# Side-chain replacements in a nanobody against a peptidyl-prolyl cis-trans isomerase

Target, peptidyl-prolyl cis-trans isomerase: MNGMKVETLKQGSGEESKNGDTVNVHYTGTLEDGTKFDSSVDRNQPFSFTLGAGQVIKGWDLGVLGMKIGEKRKLTIPSDLGYGSTGTPGGPIPPNATLIFEVELLGINN

Starting nanobody (numbered sequentially along the chain): QVQLVETGGGLVQPGGSLKLSCAASGSTIRFYNMGWYRQAPGKQRELVATMFYGGTTYSEDSVKGRFTISRDNAKNTVYLQMNSLKPEDTAVYYCNAKPGAIALEGYWGQGTQVTVSS

Modelled complex:
């Protein structure tokens, strides 16, 4: 799937998320070596975005599409669908990083 | 949802100092990645300095050692201390707030003008 690995960790139910939906998620992101670089769970603050709108890295727009509420996915995102050869200069993501996310869909359009 | 207002710009002589403030409202910025950007006439907006919510900071080479970003979470405000100003620092300075590393878009202020001239 676009060089991206998608694993279902927990099944959800109900309608699937679609492009144009505002989705609410909890997530934790790590590098391949296990280093955590971001987590909405640590902030105790769900993250919301408009799916398919380029508000997040491309691997997320592709990997969150079709999730049902309660579903949890593990996304292994190659750098071409993440931050590429640039990474986040001065930030937590190095050049050419593969990103690993656990993402749980909490709500759709809520 | 986050509104950002920059203040503290002005006209200053080369070698002078200014301290910019970015006051936030609508949400606490405690967990946001905060940044200062600038745009000179006819140029693209460029990153100046960032502070990640964990406290790590980054500054571009052109301002390293002269500009310092800081944050006061109690006042919901981020600052840019600018020392040893040069004419090439003349630009509109913008504050930016991004909620975590995953967001490609963030919230922008309207900017404050900094002019370094004799």
């Amino acid at each position: 799937m676009n060089g991206m690995k998608v694993e279902t960790l927990k099944q959800g139910s109900g309608e699937e998320s679609k492009n144009g939906d505002t989705v609410n998620v909890h997530y934790t992101g790590t590098l391949e070596d296990g280093t955590k670089f971001d987590s909405s769970v640590d902030r105790n603050q769900p993250f919301s975005f408009t799916l398919g709108a380029g508000q997040v890295i491309k691997g997320w727009d592709l990997g969150v599409l079709g999730m049902k509420i309660g579903e949890k996915r593990k996304l292994t995102i190659p750098s071409d669908l993440g931050y590429g050869s640039t990474g986040t200069p001065g930030g937590p993501i190095p050049p050419n990083a593969t990103l690993i996310f656990e993402v749980e869909l909490l709500g759709i359009n809520n | 949802q986050v509104q950002l207002v920059e203040t503290g710009g002005g006209l200053v002589q080369p070698g002078g100092s200014l301290k910019l403030s970015c006051a936030a409202s609508g949400s606490t910025i405690r967990f946001y990645n905060m940044g200062w950007y600038r745009q000179a006439p006819g140029k693209q907006r460029e990153l100046v300095a960032t502070m990640f919510y964990g406290g790590t900071t980054y500054s571009e080479d052109s301002v390293k050692g002269r500009f310092t970003i800081s944050r006061d979470n109690a006042k919901n405000t981020v600052y840019l201390q600018m020392n040893s100003l040069k004419p090439e620092d003349t630009a509109v300075y913008y504050c930016n707030a991004k909620p975590g590393a995953i967001a490609l878009e963030g919230y922008w202020g309207q900017g404050t003008q900094v002019t370094v001239s004799s």

All structures and binding effects described here came from computation rather than experiment.

## Round 1: Y58L + A101K

In the starting nanobody, Tyr58 of CDR2 rested against the target's Pro89 and Gly90. Ala101 of CDR3 touched the target's Asp38, and its backbone hydrogen-bonded to Asp38 and Tyr83.

Predicted affinity fell with the two replacements, and the starting sequence remained the working design. The variant could not be placed reliably on the target. Losing a flat ring or introducing a long, charged side chain could each have been responsible.

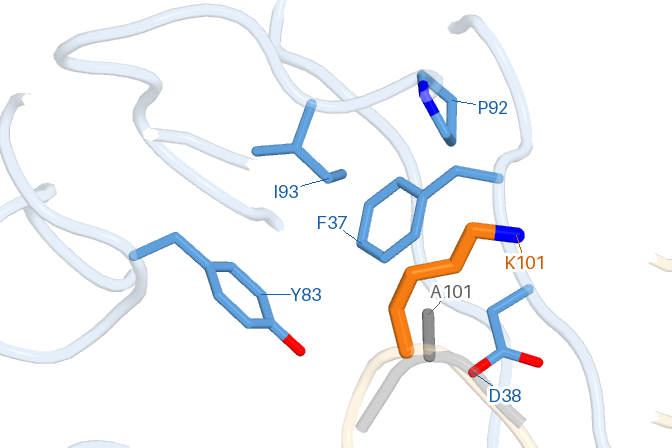
A101K beside the target's Phe37, Asp38, Tyr83, Pro92 and Ile93, with the old side chain in gray, the new one in orange and target residues in blue. Here and below, any dashes link polar atoms that lie close in one sampled model; the discussion ignores those that don't recur across predictions.

## Round 2: F52Y + I102V

The binder's Phe52, in CDR2, lay against the target's Gly91 and Pro92. Its Ile102, in CDR3, occupied a hydrophobic pocket formed by the target's Tyr27, Phe47, Val56, Ile57, Trp60 and Phe101, and made a backbone hydrogen bond to Asp38.

The pair came out ahead in the prediction and was carried forward. Tyr52 covered the target loop from Thr88 to Gly91 and hydrogen-bonded to the backbone of Pro89. Val102 gave up Tyr27, Val56 and the Asp38 bond, but kept the other pocket contacts and paired its backbone with that of Ile57. The added hydroxyl, a better seating of the smaller side chain, or both may have helped.

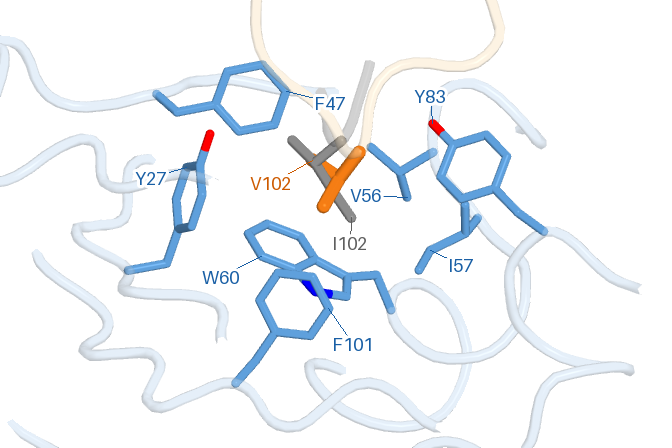
I102V among the target's Tyr27, Phe47, Val56, Ile57, Trp60, Tyr83 and Phe101.

## Round 3: Y58D

Aspartate replaced the binder's Tyr58, whose ring contacted the target's Pro89 and Gly90.

Predicted affinity fell sharply, and the replacement was discarded. No dependable binding arrangement emerged. Proline and glycine offer a surface that suits an aromatic ring, and a short, charged side chain probably could not cover it.

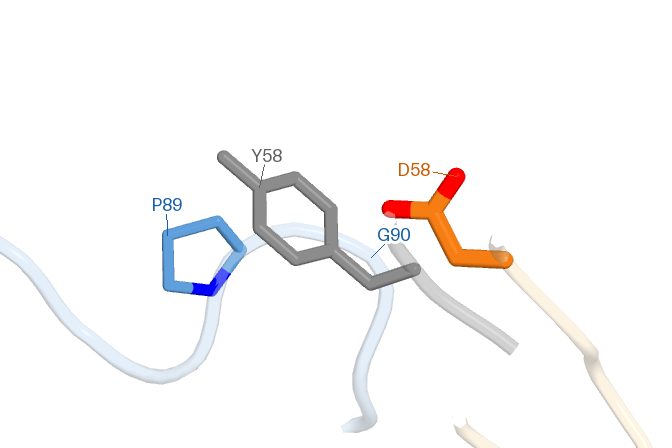
Y58D next to the target's Pro89 and Gly90.

## Round 4: Y53L + G100L

Both binder residues made only glancing contact: Tyr53 of CDR2 with the target's Asp38 and Arg43, and Gly100 of CDR3 with those residues and Tyr27.

The combination was predicted to be deleterious and was dropped. Leu53 stayed just as marginal, Leu100 only brushed Asp38, and the binder's Ala101 lost a contact with the target's Phe37. The leucines gained no real packing, and bulk at position 100 may have displaced its neighbor.

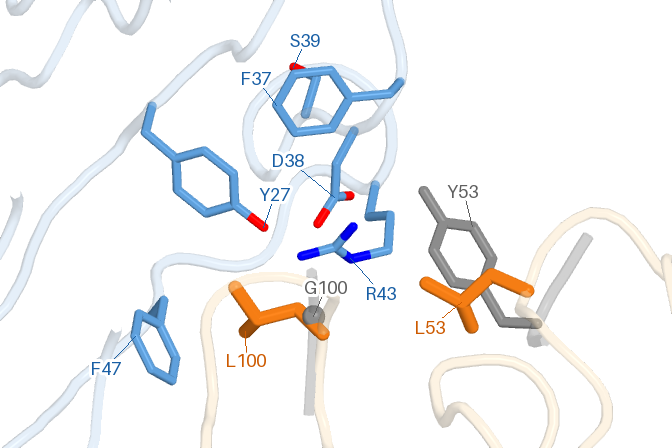
Y53L + G100L with the target's Tyr27, Phe37, Asp38, Ser39, Arg43 and Phe47.

## Round 5: V102H

The binder's Val102 sat against the target's Phe47, Ile57, Trp60 and Phe101, with a backbone hydrogen bond to Ile57.

Histidine came out behind in the prediction, so valine stayed. The modelled position of the variant was uncertain. A larger, polar ring was probably a poor match for a pocket lined with aromatic and aliphatic groups.

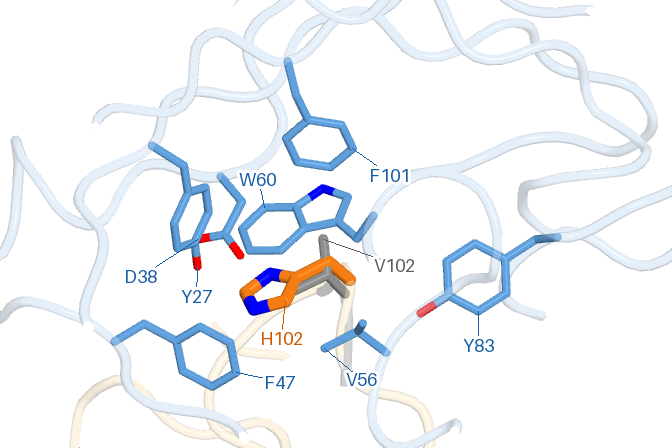
V102H with the target's Tyr27, Asp38, Phe47, Val56, Trp60, Tyr83 and Phe101.

## Round 6: Y53F

This replacement removed the hydroxyl from the binder's Tyr53, which only grazed the target's Asp38 and Arg43.

Predicted affinity rose, and Phe53 entered the working design. Its ring now made a firmer contact with Asp38. Removing the hydroxyl may have let the ring settle closer, something the leucine of round 4 had not done.

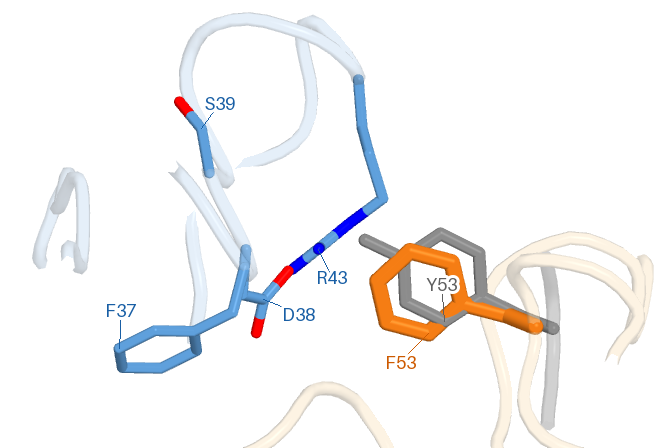
Y53F near the target's Phe37, Asp38, Ser39 and Arg43.

## Round 7: G100S + A101L

The binder's Gly100 lay at the edge of contact with the target's Tyr27, Asp38 and Arg43. Its neighbor Ala101 touched the target's Phe37 and Asp38, with backbone hydrogen bonds to Asp38 and Tyr83.

Together the replacements were predicted to be beneficial, and both were kept. Ser100 hydrogen-bonded to Tyr27 and touched Phe47. Leu101 retained the backbone bonds and reached across Phe37, Thr88, Pro92 and Ile93, while the backbone of the binder's Val102 gained a bond to Tyr83.

Some contacts disappeared: binder Phe53 with target Asp38, binder Leu104 with target Tyr83, and the backbone bond from binder Glu105 to target Gln55. The new polar bonds and hydrophobic coverage apparently outweighed these losses, though neither replacement could be credited alone.

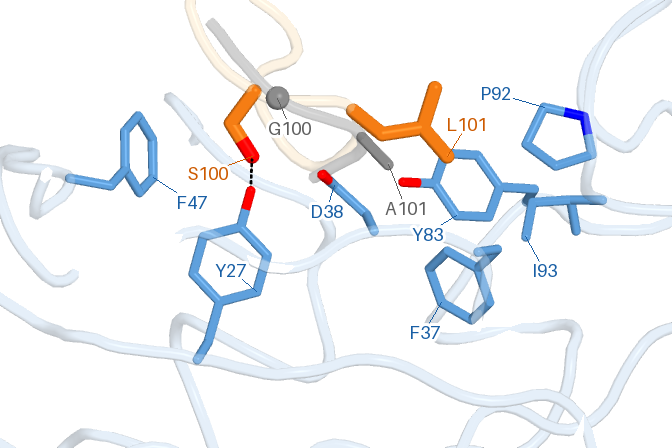
G100S + A101L among the target's Tyr27, Phe37, Asp38, Phe47, Tyr83, Pro92 and Ile93.

## Round 8: L104P

Leu104, in the binder's CDR3, lay along the target's Gln55, Val56 and Ile57 and shared a backbone hydrogen bond with Gln55.

With proline, predicted affinity fell steeply, and leucine was retained. Pro104 touched only Val56. The binder's Ser100 gained a hydrogen bond to the target's Asp38, but Leu101 lost the target's Phe37, Thr88 and Ile93. Proline has no amide hydrogen and restricts the backbone, which likely broke the Gln55 pairing and distorted the loop.

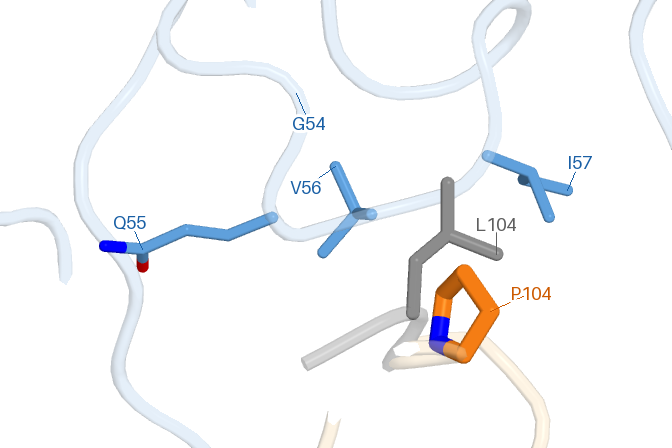
L104P beside the target's Gly54, Gln55, Val56 and Ile57.

## Round 9: Y52T + V102I

The binder's Tyr52 covered the target's Thr88 to Gly91 and hydrogen-bonded to Pro89. Its Val102 filled the pocket, with backbone bonds to the target's Ile57 and Tyr83.

This variant came out far behind in the prediction and was set aside. Thr52 made no lasting contact, whereas Ile102 kept valine's packing partners and lost only the Tyr83 bond. The binder's Leu101 traded the target's Thr88 for Asp38, and Glu105 lost touch with the target's Gln55. The missing ring at position 52 seemed the likelier cause, although it was not tested separately.

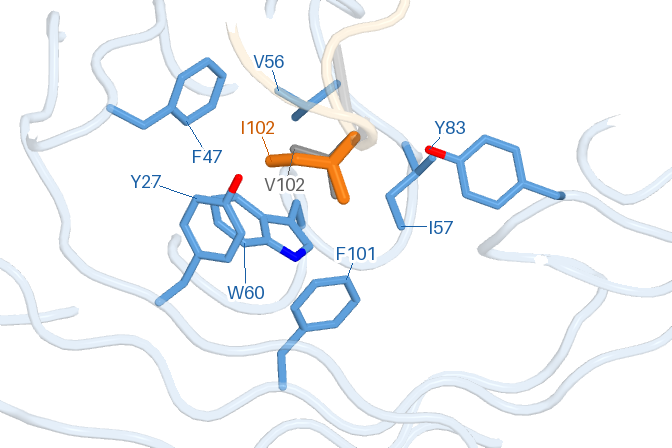
V102I among the target's Tyr27, Phe47, Val56, Ile57, Trp60, Tyr83 and Phe101.

## Round 10: Y52D + P99N

The binder's Tyr52, on the target's Thr88 to Gly91 loop, was replaced together with Pro99, a CDR3 residue touching the target's Phe47.

The pair was predicted to be strongly deleterious and was not adopted. Asn99 kept Phe47 and made a backbone hydrogen bond to the target's Arg43, but Asp52 found no stable partner. The binder's Leu101 shifted from the target's Thr88 and Ile93 to Asp38, and Glu105 again lost Gln55. The resemblance to round 9 suggested that short polar side chains at position 52 could not hold this loop.

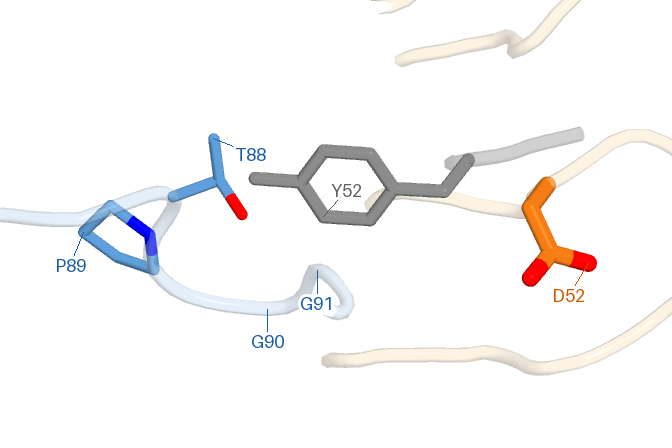
Y52D beside the target's Thr88, Pro89, Gly90 and Gly91.

## Round 11: P99M + L104M

Methionine replaced the binder's Pro99, which contacted the target's Phe47, and its Leu104, which ran along the target's Gln55 to Ile57.

A large fall in predicted affinity left the working design unchanged. Met104 preserved leucine's contacts, including the backbone bond, but Met99 touched the target's Gln45 instead of Phe47. The binder's Leu101 exchanged the target's Phe37, Thr88 and Ile93 for Asp38. Proline's rigidity may have been helping to position the loop, though a cost from Met104 could not be excluded.

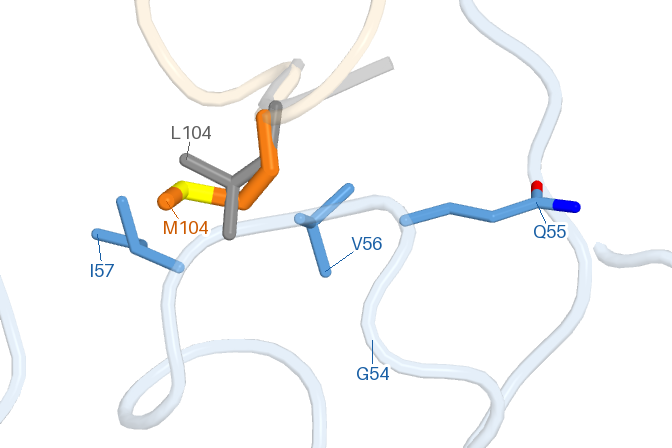
L104M with the target's Gly54, Gln55, Val56 and Ile57.

## Round 12: Y58F + P99V

Before these replacements, the binder's Tyr58 rested on the target's Pro89 and Gly90, and its Pro99 on the target's Phe47.

The variant came out behind in the prediction, and neither change was kept. Phe58 held the same contacts, and Val99 added the target's Arg43 to Phe47. However, the binder's Leu101 again lost the target's Phe37, Thr88 and Ile93. A local gain at position 99 may have come at the expense of packing further along the loop.

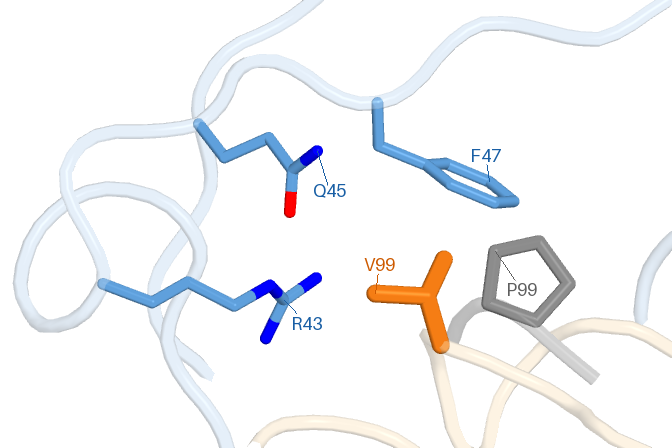
P99V near the target's Arg43, Gln45 and Phe47.

## Round 13: S100F

The binder's Ser100 hydrogen-bonded to the target's Tyr27 and touched Phe47.

Phenylalanine was predicted to be highly deleterious, so serine remained. The ring reached the target's Tyr27, Ser40, Arg43 and Phe47, and the backbone of the binder's Phe31 gained a bond to Arg43. Yet the Tyr27 hydrogen bond was gone, the binder's Pro99 lost Phe47, and Leu101 lost the target's Phe37 and Thr88. The bulky ring probably pushed its neighbors out of place.

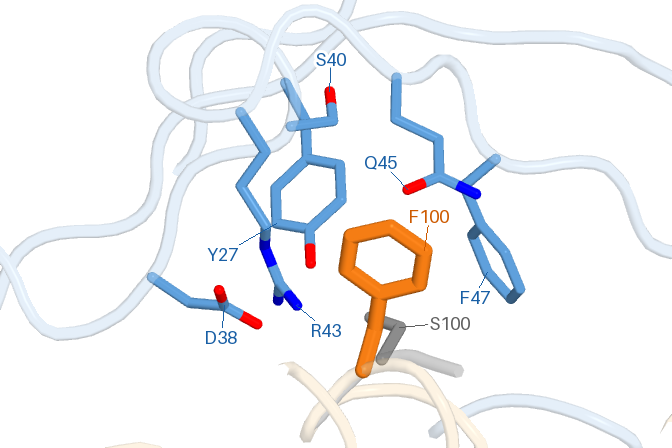
S100F among the target's Tyr27, Asp38, Ser40, Arg43, Gln45 and Phe47.

## Round 14: S100F + V102R

Here the binder's Ser100, the hydrogen-bond partner of the target's Tyr27, was replaced along with Val102, which sat against the target's Phe47, Ile57, Trp60 and Phe101.

Predicted affinity fell greatly, and the variant was rejected. It had no trustworthy placement on the target. S100F had already been costly alone in the prediction, and arginine presumably added the difficulty of fitting a long, charged group into a hydrophobic pocket.

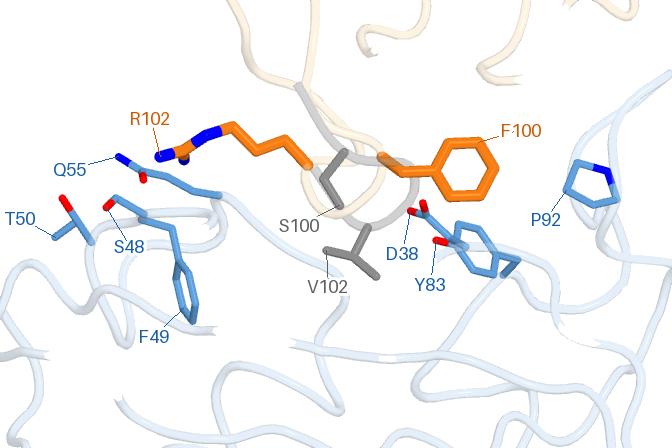
S100F + V102R laid onto the earlier design's pose, with the target's Asp38, Ser48, Phe49, Thr50, Gln55, Tyr83 and Pro92.

## Round 15: Y58F

Only the hydroxyl was removed from the binder's Tyr58, which contacted the target's Pro89 and Gly90.

The replacement was predicted to be neutral, and the working design kept tyrosine. Phe58 stayed on Pro89, though it no longer touched Gly90. The ring therefore seemed to matter more than the hydroxyl, which also pointed to P99V as the likelier source of the loss in round 12.

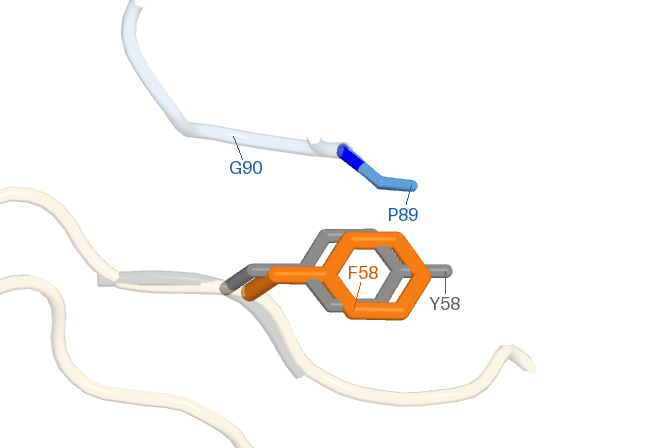
Y58F next to the target's Pro89 and Gly90.

## Round 16: A103D

Ala103, in the binder's CDR3, made only faint contact with the target's Phe47, Gln55 and Val56.

Predicted affinity rose with aspartate, which joined the working design. Asp103 sat against Phe47, and the binder's Ser100 gained packing against the target's Tyr27. The loop may have seated more snugly, but the carboxylate had no evident polar partner, so the contacts did not fully explain the gain.

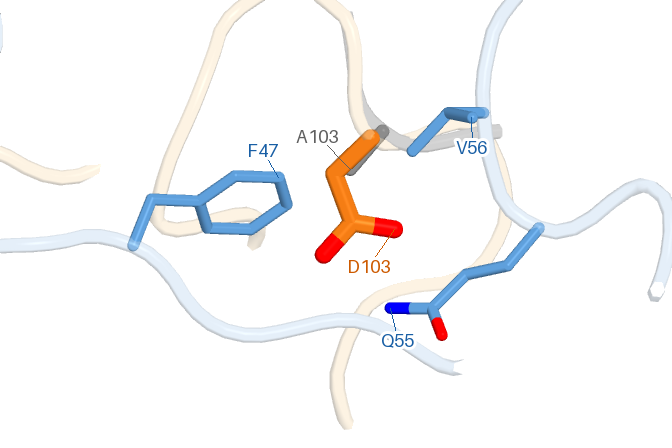
A103D beside the target's Phe47, Gln55 and Val56.

## The resulting design

The best design carried F52Y + Y53F + G100S + A101L + I102V + A103D. It came out far ahead of the starting nanobody in the prediction, with a confidently modelled interface.

Final sequence: QVQLVETGGGLVQPGGSLKLSCAASGSTIRFYNMGWYRQAPGKQRELVATMYFGGTTYSEDSVKGRFTISRDNAKNTVYLQMNSLKPEDTAVYYCNAKPSLVDLEGYWGQGTQVTVSS

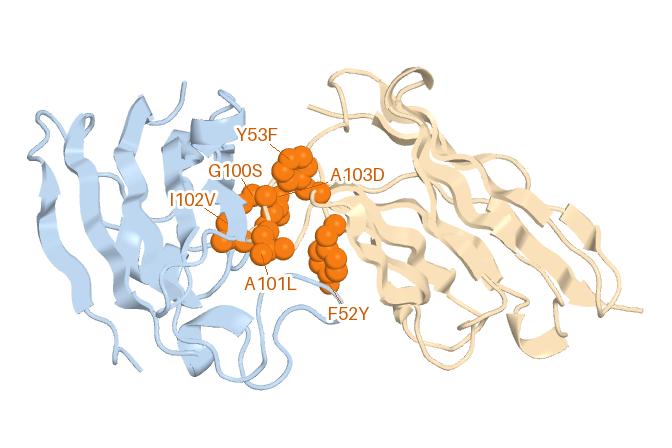
The whole final complex, with the target in pale blue, the binder in pale orange and the side chains that differ from the start as orange spheres.

## What the predictions favored for this target

CDR3 carried the center of the interface. The predictions favored a compact hydrophobic residue at binder position 102, with valine in the pocket formed by the target's Phe47, Val56, Ile57, Trp60 and Phe101. They favored it alongside a small hydrogen-bonding Ser100 facing the target's Tyr27, and a hydrophobic Leu101 spanning the target's Phe37, Thr88, Pro92 and Ile93. Backbone bonds from binder positions 101, 102 and 104 to the target's Asp38, Tyr83, Ile57 and Gln55 anchored the loop. Proline at 99, aspartate at 103 and leucine at 104 completed the preferred stretch.

CDR2 held the target's Thr88 to Gly91 loop, where aromatic rings were favored: tyrosine at binder position 52, and tyrosine or phenylalanine at 58. The binder's Thr56 added a hydrogen bond to the backbone of the target's Gly90. At the periphery, phenylalanine was preferred at binder position 53, and the unchanged Phe31 of CDR1 rested on the target's Arg43.

The predictions argued against losing the rings at 52 or 58, adding bulk at 100, putting large polar or charged groups at 102, and placing proline at 104. Every variant that replaced Pro99 also fell behind, although each carried another replacement. New contacts at one position generally did not pay when Leu101 lost its packing on the target.